Q: Which surface of the target does this binder cover?

A: The target is a DUF4326 domain-containing protein from Gammaproteobacteria. The binder, a nanobody, lies across a helix and its neighbouring strands and loops, where acidic and hydrophobic side chains mix. The structures and binding outcomes here are all predictions, with no measured affinities behind them.

Q: The target sequence is: MSRVLVLYPKELLSQSKFQRKVGKVISRLEDVCLLYMNDHNGYVEQYAIESEGSVNAEPLLAIQGADLTHAIVFDDGEEFNEESALLKEMDIPTRLLKIVITRVINIKRETQYEGLKSTPDYEYIGRGSYWGNPYSMFESNDDGEMDDREEVIRKYKYDFDFDLFPNKEKSELIKLKGKRLGCFCSPAACHGDVLADYLNALDEE

The starting nanobody is: QVQLVESGGGLVQAEGSLRLSCLVSGDIFSISSLGWYRQAPGKQREFVARILPNGITLYADSVRGRFTISKDNSKKTLYLQMGSLQPEDTAVYYCRLSLGRSYWGQGTQVTVSS

Predicted starting complex, target first:
Amino acid sequence: MSRVLVLYPKELLSQSKFQRKVGKVISRLEDVCLLYMNDHNGYVEQYAIESEGSVNAEPLLAIQGADLTHAIVFDDGEEFNEESALLKEMDIPTRLLKIVITRVINIKRETQYEGLKSTPDYEYIGRGSYWGNPYSMFESNDDGEMDDREEVIRKYKYDFDFDLFPNKEKSELIKLKGKRLGCFCSPAACHGDVLADYLNALDEE
Amino acid sequence: QVQLVESGGGLVQAEGSLRLSCLVSGDIFSISSLGWYRQAPGKQREFVARILPNGITLYADSVRGRFTISKDNSKKTLYLQMGSLQPEDTAVYYCRLSLGRSYWGQGTQVTVSS
Repeated sequence: MSRVLVLYPKELLSQSKFQRKVGKVISRLEDVCLLYMNDHNGYVEQYAIESEGSVNAEPLLAIQGADLTHAIVFDDGEEFNEESALLKEMDIPTRLLKIVITRVINIKRETQYEGLKSTPDYEYIGRGSYWGNPYSMFESNDDGEMDDREEVIRKYKYDFDFDLFPNKEKSELIKLKGKRLGCFCSPAACHGDVLADYLNALDEE
Repeated sequence: QVQLVESGGGLVQAEGSLRLSCLVSGDIFSISSLGWYRQAPGKQREFVARILPNGITLYADSVRGRFTISKDNSKKTLYLQMGSLQPEDTAVYYCRLSLGRSYWGQGTQVTVSS
């Protein structure tokens, strides 16, 4: 019985990438049970369902003292450092699967980015930027009414999904992959979530 | 000790509805993966529906759109609302709780007459 802990960040939005990478790692194992601390997107349980009984899935309350034979960590360089260290201390064979995650950040909280527009690791996406949201909660819309946060984001997402941005090329979004996307809204929802979600859902390779 | 008790089964005519309940004893209800499985005579036990601790629901293709899984953490009760029932849905329905291991109920009979 192989008891395989799987750790992945909630920002991993490609089910096909998850399935392909996990499947490759466990392909030589028999009687596999996938264990998870948090199945953010249901990927672990759905994998087991689609395996039609050849793979089982179970939640796990804690790593310390758990009966584990293997671990798989989707490693973005940020999220699972403590868990990986604990797994190493427990002498659990661990496969680190490198992934690239794009994250929206609040510039007021990560002030090292104040005043920057674009670097290899950072892109300003707030008002006046190339990727900024043209819809505003603070100005009347075309009907003379005020849009709330959800509505301005919904309008941005619509334009994004249908390639309706007048001065932007959706193909240039790849340049943002893996960057911090700077705005002032986080932790509140913002248009940056539309961009990050698109990038994090790509199944490259 | 974790115990699971199903109820709500019975005889119903085709196109009818039933609501199954599964009462769970113990403190692990809200942090466990919960599900319904069924076994028809002469067949293997099959997956019907699951609800994860984070609220994500998963369904077998054969019941999608007809059955709804839900839970009430305060009552420690798992539900299965079954609609548009067909004779092929006739089976013993089992409640399952999973946290590190699996716990099963005794089952409740659902019979759909033509």

How are the residues numbered?

A: Sequentially along each chain, without an antibody numbering scheme. Replacements are always in the binder, and each trial is compared with the working design, the best so far.

Q: What happens with I28T, S33A and L58F?

A: In CDR1, I28 has no steady contact, while S33 hydrogen-bonds to target E45 and rests on P59. In CDR2, L58 lies against target E45 and I49. The predicted effect is strongly positive, and all three are kept. T28 makes no lasting contact, A33 retains only P59, and F58 adds target G42 and Q46. Binder R50 gains a hydrogen bond to target A57's backbone. The ring probably covers the helix better, though credit cannot be divided here.

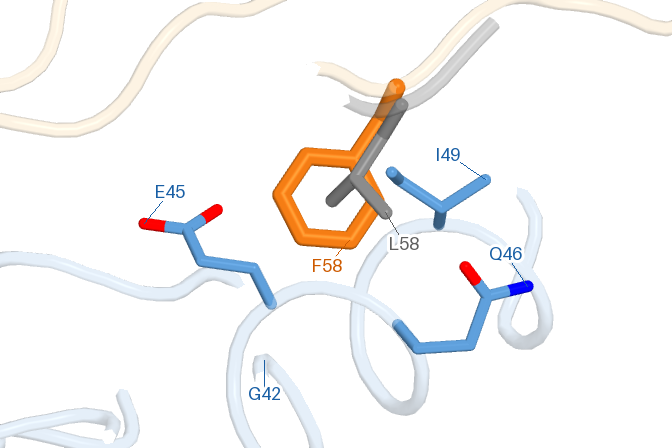
L58F beside target G42, E45, Q46 and I49, with the old side chain gray, the new one orange and target residues blue. Each close-up shows one of several predicted models, with close polar atoms joined by dashes; the discussion ignores those that don't recur across predictions.

Q: What about R50E, S98Y and G100L?

A: R50, in CDR2, forms a salt bridge with target E45 and bonds to A57. In CDR3, S98 grazes target E58 and P59, and G100's backbone bonds to R3 and P59. The predicted effect is large and negative, with no reliable pose. Placing a glutamate opposite E45 may cause repulsion, but either bulky replacement could contribute.

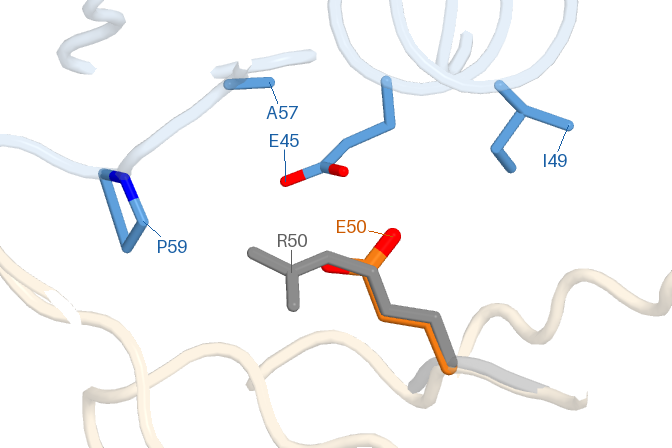
R50E overlaid on the earlier pose, near target E45, I49, A57 and P59.

Q: And I31V?

A: I31, in CDR1, only brushes target L61. The predicted effect is positive, so V31 stays. Both it and binder L99 now pack against L61, suggesting that the shorter side chain lets this hydrophobic cluster settle.

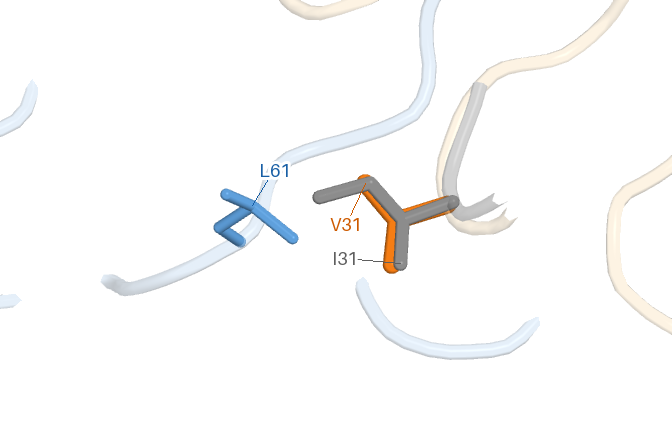
I31V beside target L61.

Q: How do S98G and L99D fare?

A: S98 skims target E58 and P59. L99 covers target P59 and L61, and its backbone bonds to E58. Together they have a strongly negative predicted effect. Both new residues make only glancing contact, and binder S102 loses its hydrogen bond to E58. Aspartate likely suits neither the hydrophobic patch nor the nearby acid, and glycine may loosen the loop.

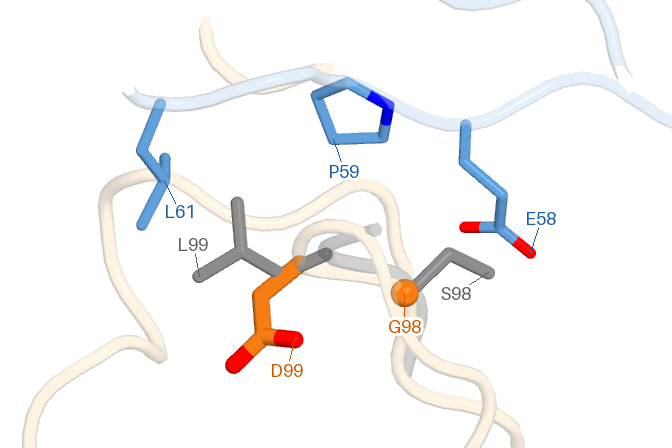
L99D and S98G near target E58, P59 and L61.

Q: What follows from R96S, L99F and G100L?

A: All are in CDR3. R96 forms a salt bridge with target E58, L99 covers P59 and L61, and G100 bonds to R3 and P59. The predicted effect is heavily negative, leaving the binder without a dependable placement. Lost charge pairing and a crowded loop are both plausible causes.

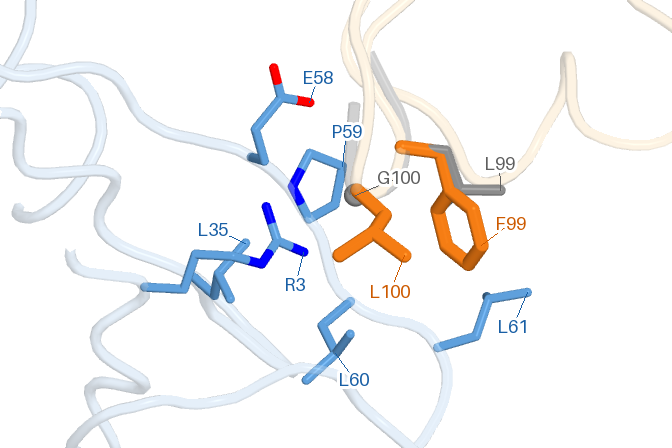
G100L and L99F overlaid on the earlier pose, near target R3, E58, P59 and L61.

Q: What does F58Y do?

A: F58 lies against target G42, E45, Q46 and I49. Adding a hydroxyl has a large negative predicted effect, and the pose becomes uncertain. That group may lack room, or be buried without a hydrogen-bond partner.

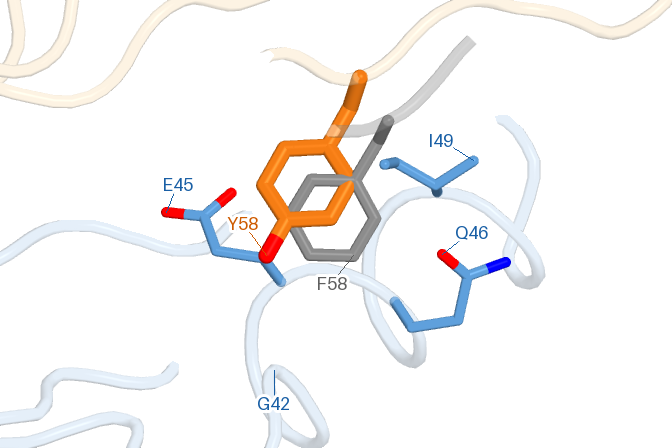
F58Y beside target G42, E45, Q46 and I49.

Q: And L52D with G100R?

A: L52, in CDR2, sits against target D39 and E45, while G100 bonds through its backbone to R3 and P59. For this pair the predicted effect is sharply negative, and no trustworthy pose emerges. Each replacement could bring like charges together: aspartate near the two acids, arginine near target R3.

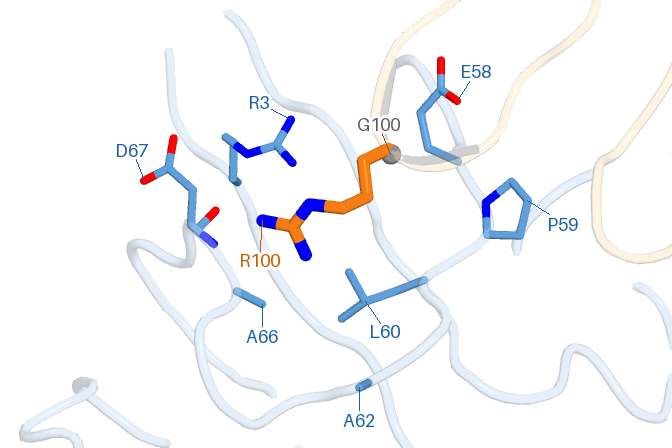
G100R overlaid on the earlier pose, near target R3, E58, P59 and D67.

Q: What about P53S and T57L?

A: Both are in CDR2, where P53 just reaches target Y36 and T57 has no steady contact. The predicted effect is positive, and both carry forward. Neither new residue touches the target consistently, although binder S102 gains a backbone hydrogen bond to target E58. Contacts at the replaced positions do not explain the gain.

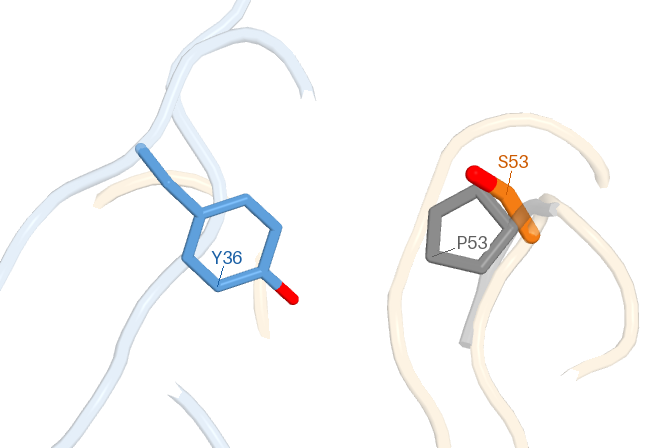
P53S near target Y36.

Q: How does L52K fare?

A: L52 packs against target D39 and E45. Lysine has a strongly negative predicted effect, with no reliable pose. Despite the neighbouring acids, this spot seems to need leucine's compact hydrophobic shape more than an opposite charge.

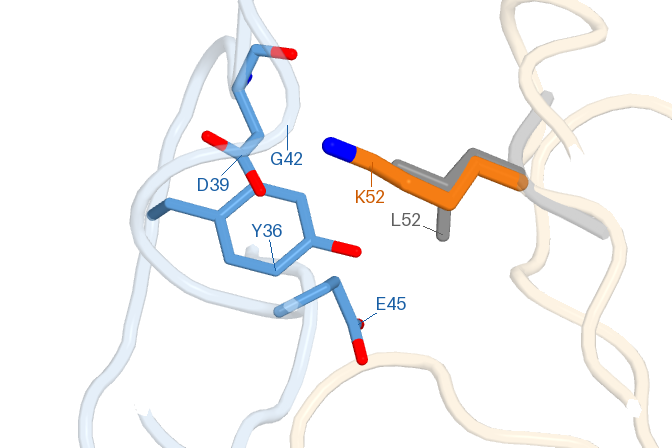
L52K overlaid on the earlier pose, near target Y36, D39, G42 and E45.

Q: And L52Y, I56L and F58W?

A: These CDR2 positions touch target D39 and E45, target N41, and the helix around I49, respectively. Their joint predicted effect is large and negative, and the binder's placement is unresolved. Two enlarged side chains may overfill the interface, but no replacement is isolated.

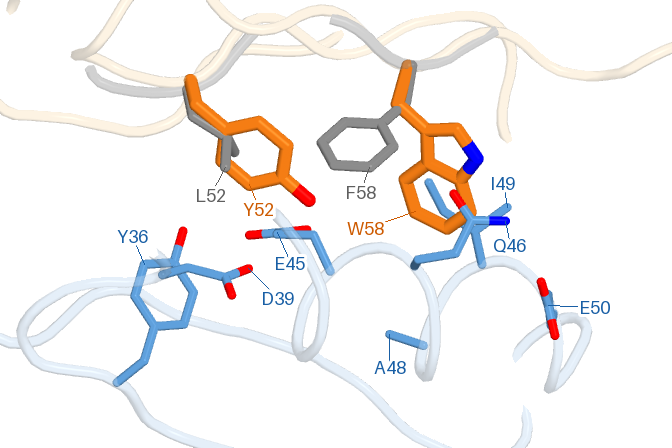
F58W and L52Y overlaid on the earlier pose, near target D39, E45, Q46 and I49.

Q: What happens with R50H, L52K and L99N?

A: R50 pairs with target E45, L52 touches D39 and E45, and L99 covers P59 and L61. The predicted effect is steeply negative, without a credible pose. L52K does this alone, so little can be inferred about the other two.

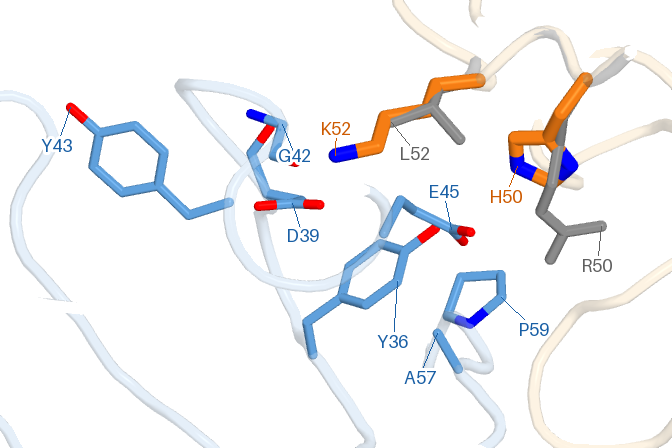
L52K and R50H overlaid on the earlier pose, near target Y36, D39, E45 and P59.

Q: What about R101L?

A: R101, in CDR3, bonds to target E58 through its backbone. The predicted effect is about neutral, and the working design keeps arginine. L101 only grazes target R3 and E58, so neither that bond nor the charge appears essential.

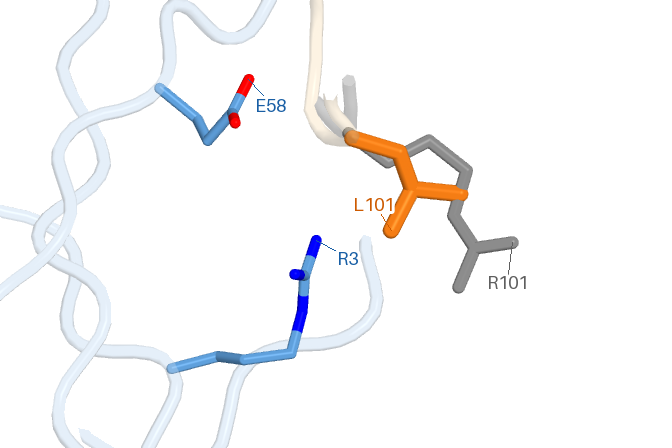
R101L near target R3 and E58.

Q: And R50H, I56G and S98H?

A: R50 pairs with target E45, I56 rests on N41, and S98 brushes E58 and P59. A large negative effect is predicted, with no dependable pose. Histidine is shorter than arginine and mostly uncharged, while glycine offers no side chain for packing, so several losses may combine.

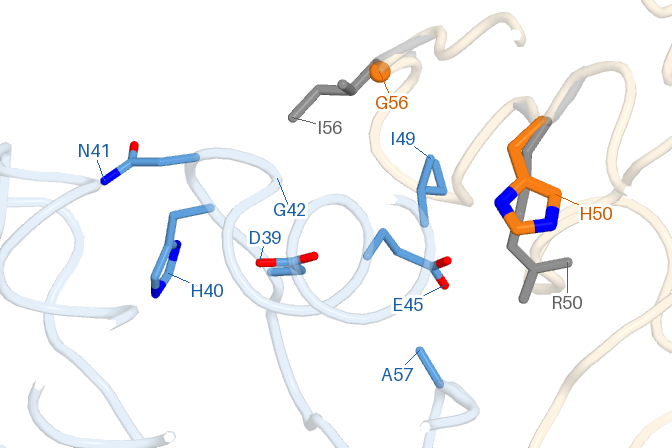
R50H and I56G overlaid on the earlier pose, near target D39, N41, E45 and I49.

Q: How do L52W and R96Y fare?

A: L52 lies against target D39 and E45, and R96 pairs with E58. Here the predicted effect is strongly negative, and the pose is unreliable. Tryptophan may not fit leucine's space, and tyrosine cannot supply the salt bridge.

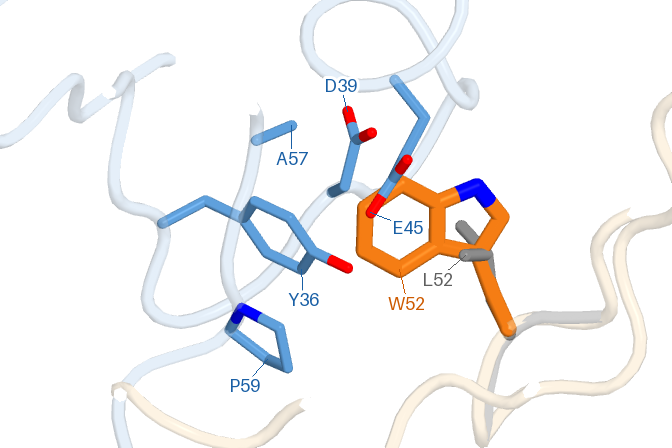
L52W overlaid on the earlier pose, near target Y36, D39, E45 and P59.

Q: What does A33S do?

A: A33 rests on target P59. Restoring the starting serine has a negative predicted effect, so alanine stays. S33 keeps P59 and regains its hydrogen bond to target E45, which perhaps fails to repay the cost of taking a hydroxyl out of water. This supports S33A as part of the first trial's gain.

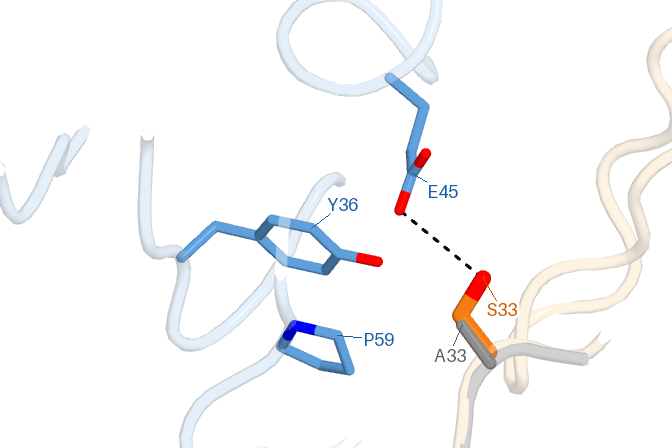
A33S near target Y36, E45 and P59.

Q: And R50S with R101K?

A: R50 packs against target E45 and forms a salt bridge with it, and R101's backbone bonds to E58. The predicted effect is negative by a wide margin. S50 merely grazes target I49, and K101 grazes E58. Binder L99 and S102 lose their backbone bonds to E58, though R96 gains a bond to target A57's backbone. Since position 101 tolerates leucine, losing R50 is the likelier cause.

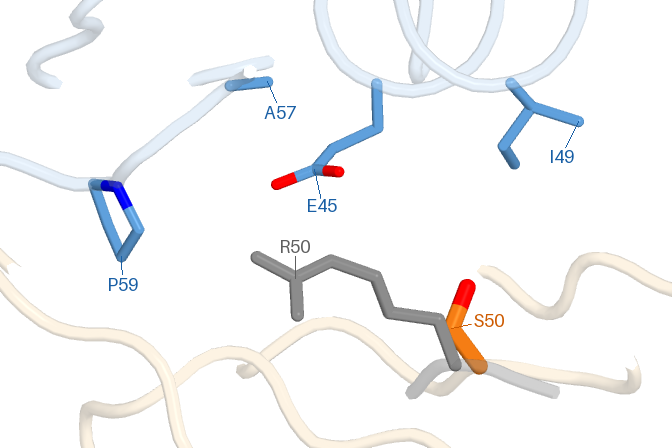
R50S near target E45, I49, A57 and P59.

Q: What about S102T?

A: S102, in CDR3, bonds to target E58 through both side chain and backbone. The predicted effect is negative. T102 keeps the side-chain bond, but its backbone bond disappears, as do binder L99's backbone bond and R96's salt bridge to E58. The extra methyl probably disturbs this network.

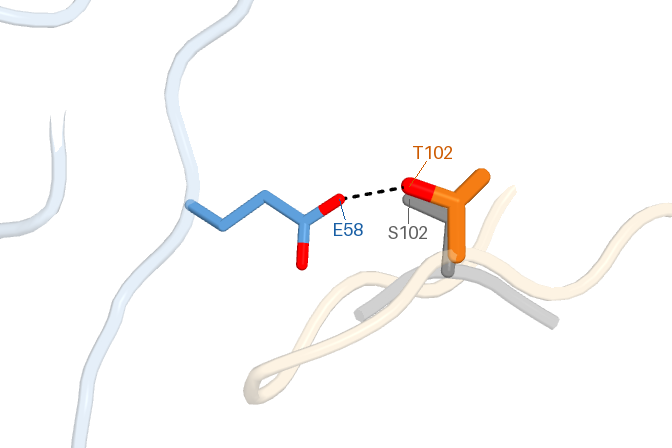
S102T beside target E58.

Q: And F58M?

A: F58 covers target G42, E45, Q46 and I49. The predicted effect is essentially neutral, and phenylalanine is retained. M58 keeps all but Q46, while binder R50 loses its packing against E45. A flexible hydrophobic side chain can apparently stand in for the ring.

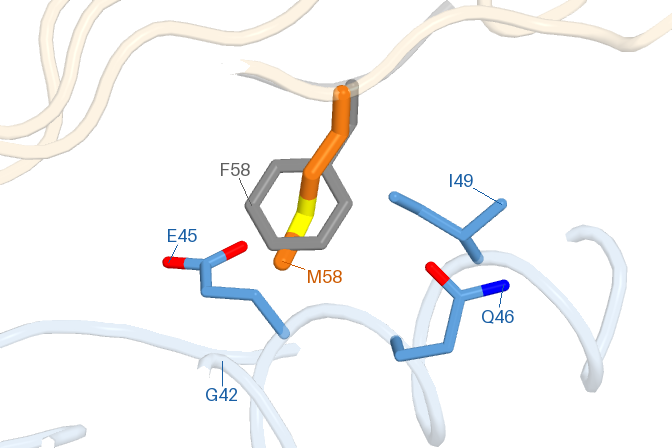
F58M beside target G42, E45, Q46 and I49.

Q: Which design is best overall?

A: The one carrying I28T, I31V, S33A, P53S, T57L and L58F. Its predicted binding is far better than the start's, and its modelled interface is confident.

Its sequence is: QVQLVESGGGLVQAEGSLRLSCLVSGDTFSVSALGWYRQAPGKQREFVARILSNGILFYADSVRGRFTISKDNSKKTLYLQMGSLQPEDTAVYYCRLSLGRSYWGQGTQVTVSS

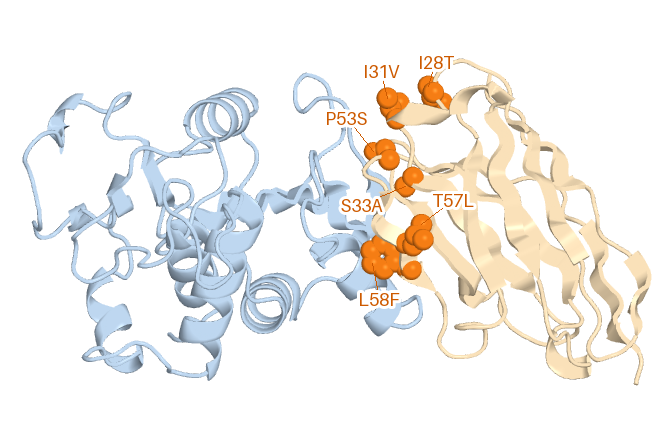
The final complex, with the target pale blue, the binder pale orange and side chains that differ from the start as orange spheres.

Q: What does this target want from a binder?

A: The predictions favor arginines at binder positions 50 and 96, paired with target E45 and E58, and serine at 102 supporting the bonds around E58. G100 lies close enough for backbone bonds to target R3 and P59. The case for R50, R96 and G100 rests on contacts and combined replacements.

They also favor well-fitted hydrophobic side chains: V31, A33 and L99 over target P59 and L61, L52 against D39 and E45, and phenylalanine or methionine at 58 on the helix. Binder F47 on target I49, N54 bonding to D39's backbone and I56 on N41 complete the interface, while position 101 tolerates leucine.

The predictions argue against lysine at 52, tyrosine at 58, serine at 33 and threonine at 102. Less directly, they discourage removing either salt bridge, putting acids at 52 or 99, or adding bulk at 52 or 100.